Antibody Fv variants against a YcfA-like protein from Bacillota

The starting design is an antibody Fv that sits across a helix and the neighboring strands and loops of its target, a YcfA-like protein from Bacillota. All complexes described here are modeled, and the binding outcomes are predicted from them rather than measured.

Target: MLLGKWDKLIRDILSENKNLRFDDLSKALIKMGYKEYQPKSGGSHYTYRKEKCMPITLPKQQPMNKAYIELVSNAVKQYLETEG

Starting design: VH: QVQLVQSGAEVKKPGASVKVSCKASGYTFINALIQWVRQAPGQGLEWMGEIYLARGSTEYTENFKDRVTMTRDTSTSTVYMELSSLRSEDTAVYYCARSDLLVAPGLAMSVWGQGTLVTVSS VL: DIQMTQSPSSLSASVGDRVTITCGASENIDDNLNWYQQKPGKAPKLLIYGADNLEDGVPSRFSGSGSGTDFTLTISSLQPEDFATYYCQNYYSIPYTFGQGTKVEIK

Co-folded model of the target and the binder:
Amino acid sequence: MLLGKWDKLIRDILSENKNLRFDDLSKALIKMGYKEYQPKSGGSHYTYRKEKCMPITLPKQQPMNKAYIELVSNAVKQYLETEG
Amino acid sequence: QVQLVQSGAEVKKPGASVKVSCKASGYTFINALIQWVRQAPGQGLEWMGEIYLARGSTEYTENFKDRVTMTRDTSTSTVYMELSSLRSEDTAVYYCARSDLLVAPGLAMSVWGQGTLVTVSS
Amino acid sequence: DIQMTQSPSSLSASVGDRVTITCGASENIDDNLNWYQQKPGKAPKLLIYGADNLEDGVPSRFSGSGSGTDFTLTISSLQPEDFATYYCQNYYSIPYTFGQGTKVEIK
């Protein structure tokens, strides 16, 4: 069994670990093919867009609000069902 | 176009419970938070907690954790906040407010209900 | 919990004055700060999100600045309709605490 960084990150996100950081969620979205955008004025709000997927906006914060963890967990589930 | 309409004012005795409703109208909000904020007469704003509408998952300020319950009914687009074991210090206007998690302003409360006055008196 | 401290608690100013309100956070919140306006008997209204982003429909005389622990709301030319109480709010970590408010009175 291969235990790569990607496999561990997916498992952590799917378990909805409350210790997940902005960078963990951002890395997962980017690796799933989302493009990262900052808002026009800059700041800590990052928008992630992918064709045929709903956009996701993540703030830089610690701890991450668990709603964002749940939202990205749903995106991972969708990715694994359709592309993974 | 999203509007939040709250239930009417309530008068309660100490020790009772109150359940305030917050009905959303307009476009969908599955990926939204409803946050609850209260304001005692002549005082500032106090954040109470939130509910994520897609999952029903909640977070509460520690001071309210044992007395507050937030629930939602997705079929009616309605969120409820129930506060139990009421005290006179709970006299306040209770607001619900919506945050859209998909876009900026993110966790900022961009749409507010009109407020619900809860008066707790003997 | 992150404490948010506003200064001043109240002020009186004339129409056309430049008004500055400050908000200090007890710990670093990056730019995770919102500003709200509340008029008597009304719900709060979002003015600024993410420290310096103006909400749609808010007049350009309002601006926000700061990062880390020190934040400022500025009204460049005070108007009669700006009579209100202003609140900052942390949204870096739960609880998403508010400052105690700054009441702006028009002379």

Numbering is sequential along each chain, not an antibody scheme, and binder residues are marked heavy or light. CDR-H2 meets the target's helix around Lys66 and Glu70, while the CDR-H3 leucines rest against target Met54, Tyr68 and Leu71. The light chain makes mostly polar contacts near target Ser44 and Gln61. Each candidate is compared with the baseline, the best design up to that point.

1. Heavy Ser110Asp, at the base of CDR-H3, is predicted to impair binding. The serine has no lasting contact with the target and the candidate cannot be placed reliably, so contacts do not explain the result. The starting design remains the baseline.

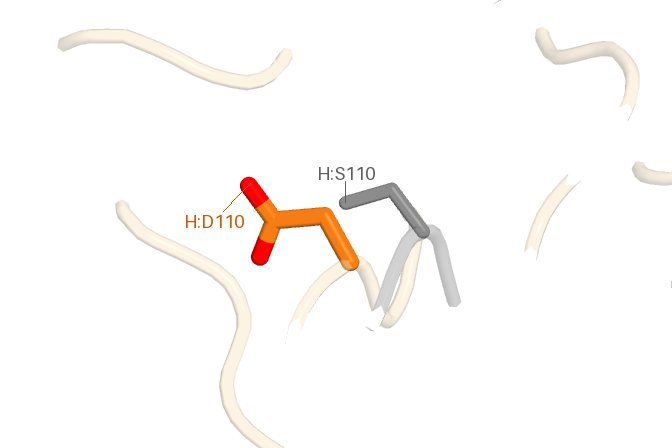
Heavy Ser110Asp, old side chain in gray and new in orange, with no target residue (blue in close-ups) near enough to draw. Dashes in these pictures mark polar contacts in a single prediction; only those that persist from model to model count as bonds in the text.

2. Heavy Leu102Phe with light Tyr92Ser is predicted to impair binding severely. In CDR-H3, the leucine fits against target Met54 and Leu71; in CDR-L3, the tyrosine lies against target Gln61 and Gln62. The candidate yields no trustworthy complex. A bulkier ring may crowd the first site, or serine may leave the second uncovered.

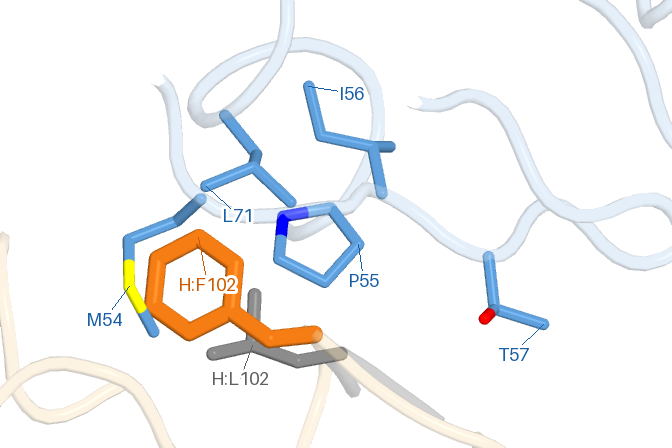
Heavy Leu102Phe beside target Met54, Ile56, Thr57 and Leu71.

3. Pairing heavy Tyr52Asn with light Tyr96Phe is predicted to impair binding greatly. The first change removes a CDR-H2 ring from target Ala67 and Glu70. The second deletes the CDR-L3 hydroxyl that hydrogen-bonds to target Asn65. Either loss could matter, and the new arrangement is too uncertain to inspect.

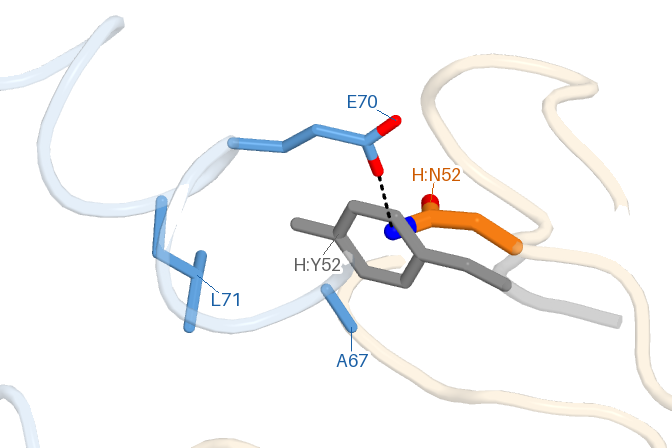
Heavy Tyr52Asn with target Ala67, Glu70 and Leu71.

4. Light Asp31Ser and light Asn53Glu together are predicted to improve binding, and both enter the baseline. The CDR-L1 serine still touches target Gly43 but gives up the aspartate's hydrogen bonds to target Ser44. In CDR-L2, glutamate keeps the bond to target Ser41, and light Asp52 adds its own. That firmer hold may outweigh the loss, though neither change is isolated.

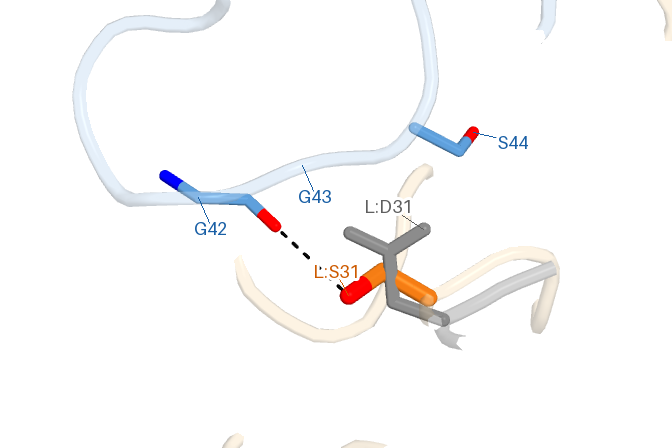
Light Asp31Ser next to target Gly42, Gly43 and Ser44.

5. With heavy Arg55His and light Tyr91Phe, predicted binding is impaired. Histidine hydrogen-bonds to target Glu70 but lacks the arginine's salt bridge to target Glu16 and bond to target Asn74. Phenylalanine leans on target His45, with no hydroxyl for target Ser44. Heavy Leu102 also loses its backbone bond to target Thr57. These polar losses plausibly account for the decline, and neither change is kept.

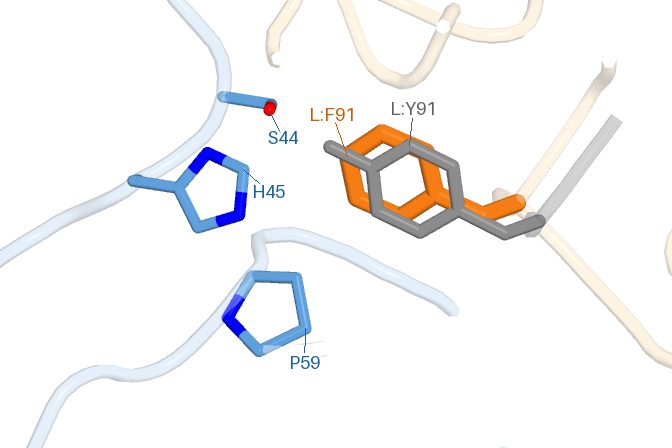
Light Tyr91Phe among target Ser44, His45 and Pro59.

6. Light Asn32Phe plus light Glu53Asn is predicted to impair binding, so the baseline stands. The CDR-L1 ring trades a hydrogen bond to the backbone of target Lys60 for packing across target Ser44 and Pro59 through Gln61. Meanwhile, light positions 52 and 53 both lose their bonds to target Ser41. The cost could lie at either site.

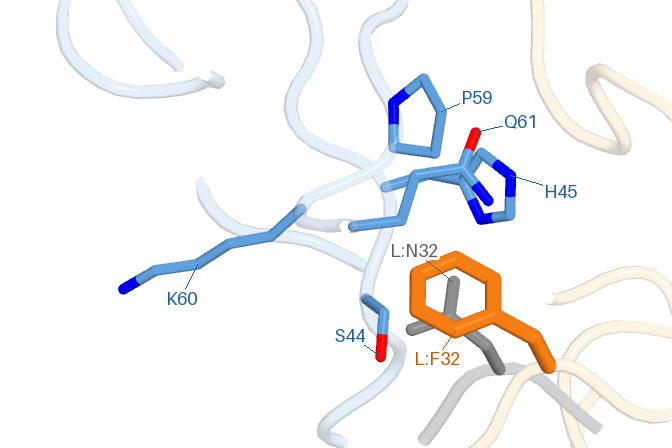
Light Asn32Phe with target Ser44, His45 and Pro59 through Gln61.

7. The combination of heavy Leu102Pro and light Tyr96Leu is predicted to impair binding sharply, and no dependable complex emerges. Proline constrains the backbone and lacks an amide hydrogen, which could disturb the main-chain bond to target Thr57. Leucine cannot replace the tyrosine's hydrogen bond to target Asn65.

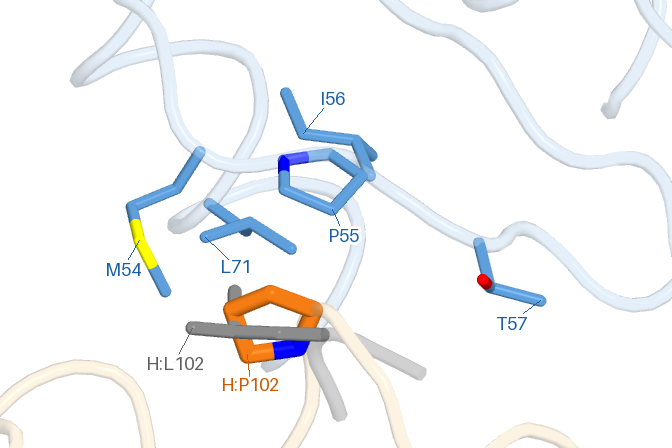
Heavy Leu102Pro near target Met54 through Thr57 and Leu71.

8. Heavy Phe29Ser with light Asn32Gln is predicted to improve binding, and both carry forward. The longer glutamine reaches the backbones of both target Ser44 and Lys60 and nestles against those residues, while light Tyr96 gains a hydrogen bond to target Gln61. Extra reach is a plausible cause. Heavy position 29 makes no persistent contact in either form, but could act through the shape of CDR-H1.

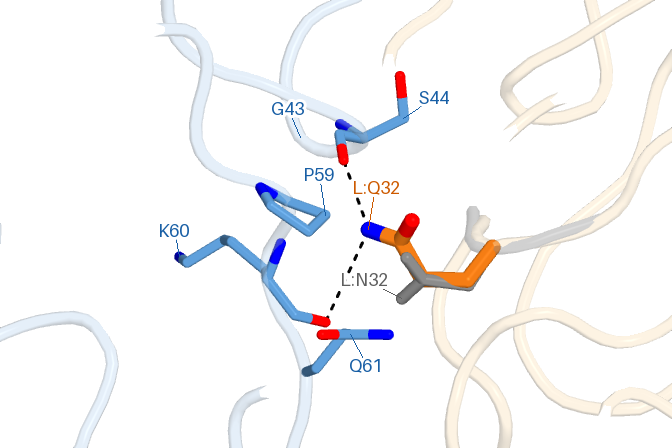
Light Asn32Gln alongside target Ser44, Lys60 and Gln61.

9. On its own, heavy Gly106Val in CDR-H3 is predicted to improve binding and joins the baseline. Glycine only grazes target Tyr68, whereas valine sits against target Thr57. Nearby, heavy Leu101 gains a backbone bond to target Tyr68 and contact with target Leu71, and heavy Leu107 reaches target Pro59, although some packing elsewhere is lost. The branched side chain probably fills a gap and steadies the loop.

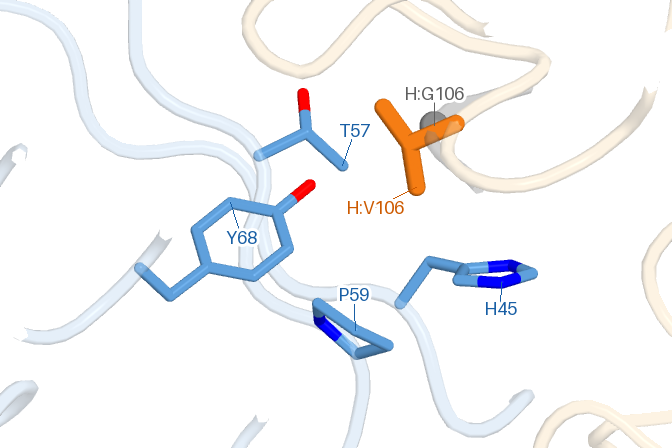
Heavy Gly106Val amid target His45, Thr57, Pro59 and Tyr68.

10. For light Ser31Asp with light Gln32Phe, the prediction is improved binding, making this candidate the baseline. Aspartate again hydrogen-bonds to both the side chain and backbone of target Ser44. Phenylalanine exchanges the glutamine's hydrogen bonds for broad contact with target Ser44, His45 and Pro59 through Gln61. The same ring appears in candidate 6, so its value may depend on its neighbors, or the accompanying changes may drive both results.

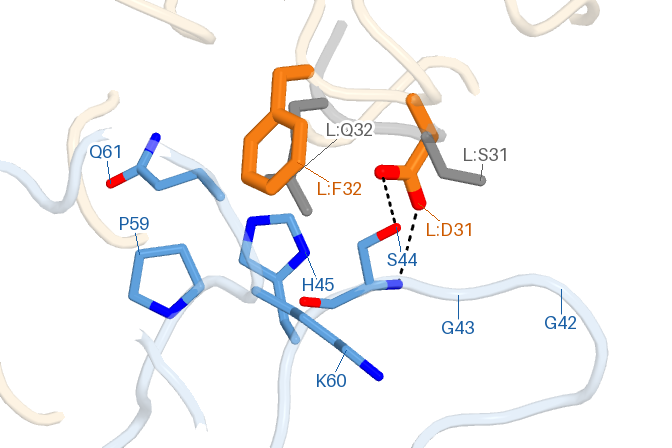
Light Gln32Phe and Ser31Asp with target Gly42 through His45 and Pro59 through Gln61.

11. Heavy Ala54Lys and heavy Ala104Glu are jointly predicted to impair binding and are dropped. The CDR-H2 lysine merely brushes target Asn74, where alanine has no regular contact. The CDR-H3 glutamate turns a faint touch on target Thr57 into packing there and on target His45, which it also hydrogen-bonds. These added contacts do not explain the decline.

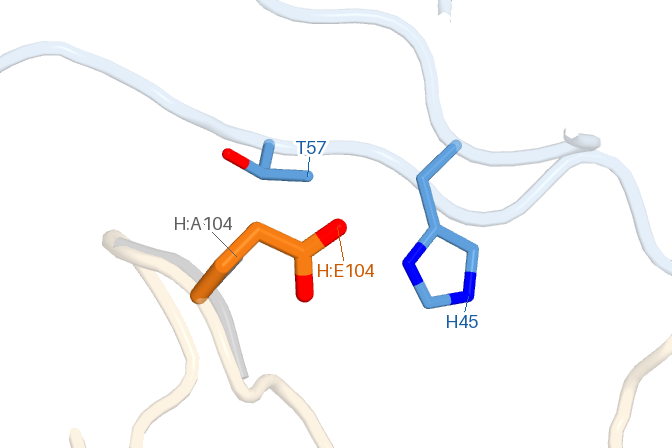
Heavy Ala104Glu beside target His45 and Thr57.

12. Heavy Ile30Thr with light Phe32Gln leaves predicted binding about level, and the baseline holds. Heavy position 30 has no stable contact either way. Glutamine replaces the ring's packing with hydrogen bonds to target Ser44, Gln61 and the Lys60 backbone. This site seems to accept either chemistry, which hints that light Asp31 contributes to the gain in candidate 10.

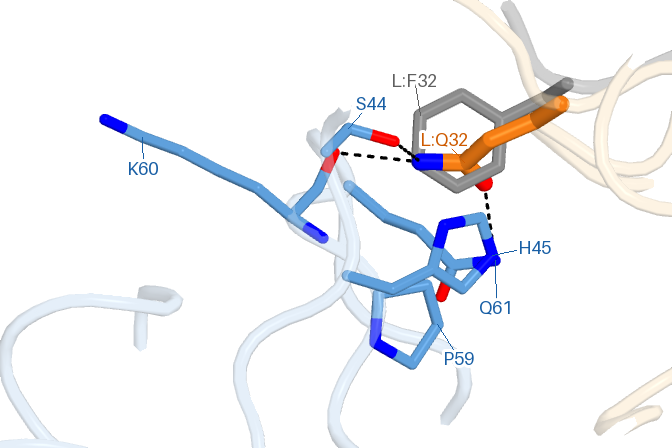
Light Phe32Gln facing target Ser44, His45, Lys60 and Gln61.

13. Heavy Asn31Asp plus heavy Ala104Glu is predicted to make little difference, and neither is retained. In CDR-H1, aspartate touches target Leu71 just as the similarly sized asparagine does. Glutamate again engages target His45 and Thr57, perhaps gaining no more than it costs to strip water from its charge.

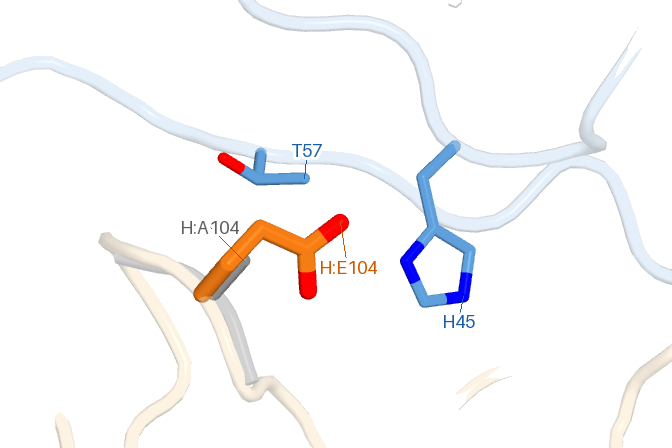
Heavy Ala104Glu shown with target His45 and Thr57.

14. Together, heavy Leu101Tyr and heavy Leu102Asp are predicted to impair binding drastically. The baseline leucines cover a largely nonpolar patch formed by target Met54, Ile56, Tyr68 and Leu71. The candidate's placement is unreliable, but a carboxylate would suit that patch poorly, and tyrosine may be too large.

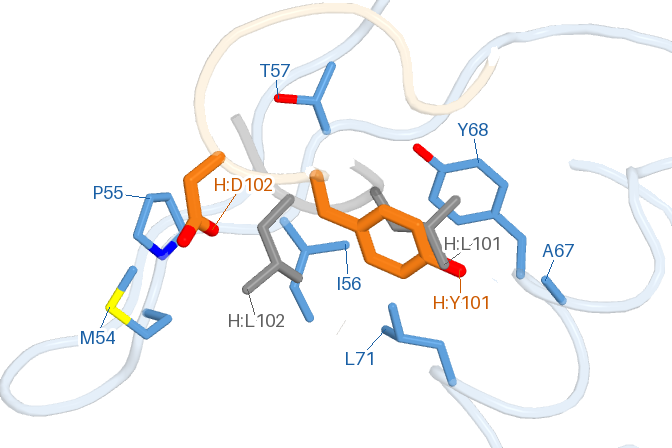
Heavy Leu102Asp and Leu101Tyr, overlaid on the earlier design's pose, with target Met54, Ile56, Tyr68 and Leu71.

15. With heavy Leu102Val and light Asp30Tyr, predicted binding is essentially unchanged, so the baseline stays. Valine loses target Met54 but retains packing with target Ile56 and Leu71 and the backbone bonds to target Thr57. Light position 30 remains at the fringe, near target Ser44. A smaller aliphatic residue appears tolerable at heavy 102.

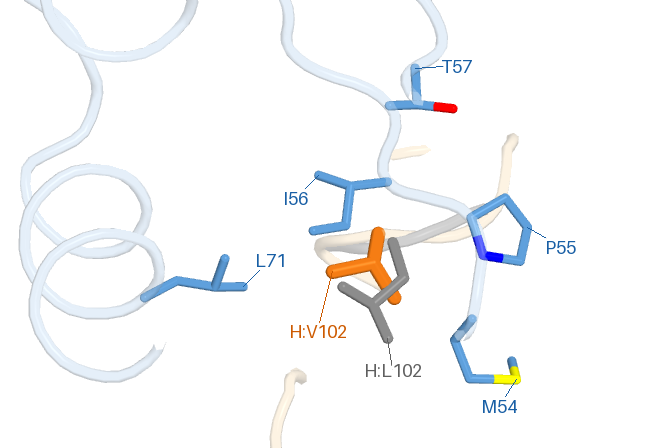
Heavy Leu102Val near target Met54, Ile56, Thr57 and Leu71.

16. Heavy Val106Gly with light Glu53Ser is predicted to impair binding by a wide margin. The valine's contact with target Thr57 disappears, heavy Leu101 loses its bond to target Tyr68, and heavy Leu102 comes away from target Ile56 and Leu71. Light position 53 now has no consistent contact as either residue. Read with candidate 9, this points toward the missing valine, although the serine may contribute.

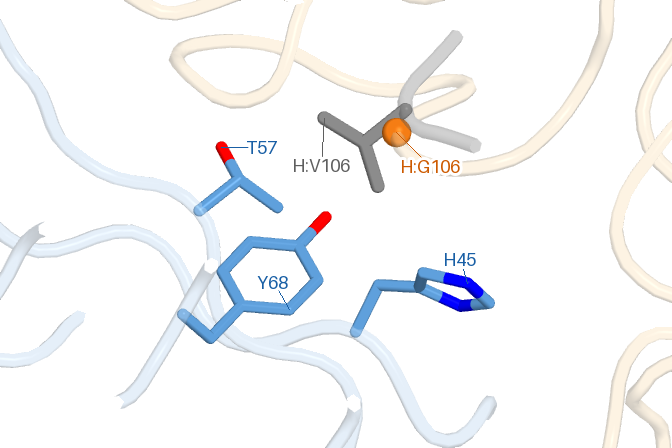
Heavy Val106Gly with target His45, Thr57 and Tyr68.

17. Heavy Ala54Lys alone is predicted to impair binding and is discarded. Lysine adds only a glancing contact with target Asn74, so the contacts give no clear reason. One possibility is excess positive charge, since the adjacent heavy Arg55 already lies near target Lys77. The result suggests that lysine also explains candidate 11.

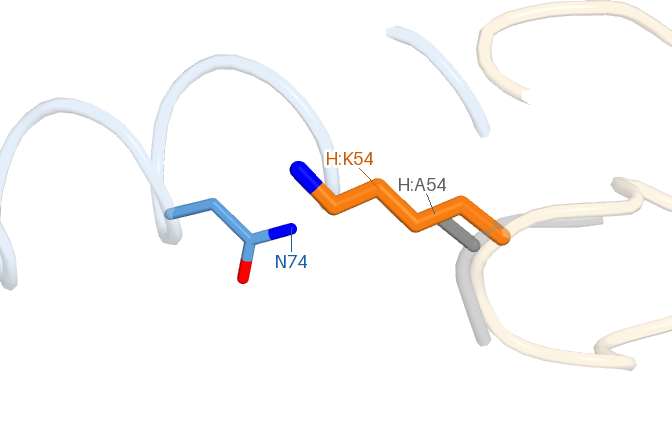
Heavy Ala54Lys next to target Asn74.

The best design overall is candidate 10, predicted to bind far better than the start, with a confidently modeled interface. It carries heavy Phe29Ser, heavy Gly106Val, light Asn32Phe and light Asn53Glu, with light Asp31 restored.

Final design: VH: QVQLVQSGAEVKKPGASVKVSCKASGYTSINALIQWVRQAPGQGLEWMGEIYLARGSTEYTENFKDRVTMTRDTSTSTVYMELSSLRSEDTAVYYCARSDLLVAPVLAMSVWGQGTLVTVSS VL: DIQMTQSPSSLSASVGDRVTITCGASENIDDFLNWYQQKPGKAPKLLIYGADELEDGVPSRFSGSGSGTDFTLTISSLQPEDFATYYCQNYYSIPYTFGQGTKVEIK

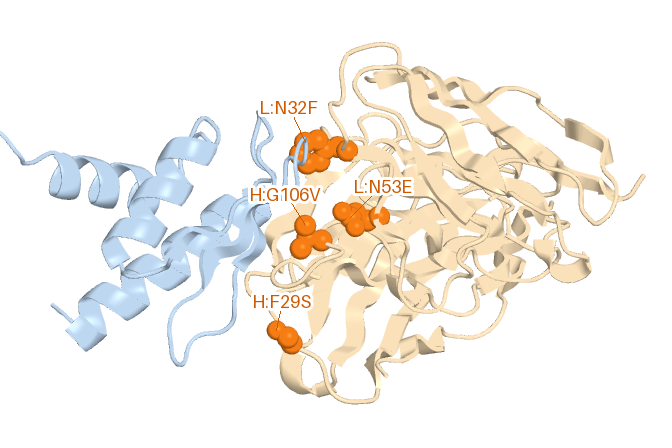
The whole final complex, target in pale blue and binder in pale orange, with side chains that differ from the start as orange spheres.

Against this target, the predictions favor an aliphatic CDR-H3. Heavy Leu101 and leucine or valine at heavy 102 cover the patch around target Leu71, with backbone bonds to target Tyr68 and Thr57. Heavy Val106, against target Thr57, is the only gain traced to a single change. In CDR-L1, they favor light Asp31 bonding to target Ser44, beside either phenylalanine or glutamine at light 32.

On the evidence of paired changes only, they also favor keeping heavy Tyr52 on the target's helix, heavy Arg55 for its salt bridge, and light Tyr91, Tyr92 and Tyr96 at target His45, Gln61 and Asn65. They disfavor lysine at heavy 54, aspartate at heavy 110 and glycine at heavy 106, as well as the pairs that put phenylalanine, proline or aspartate at heavy 102.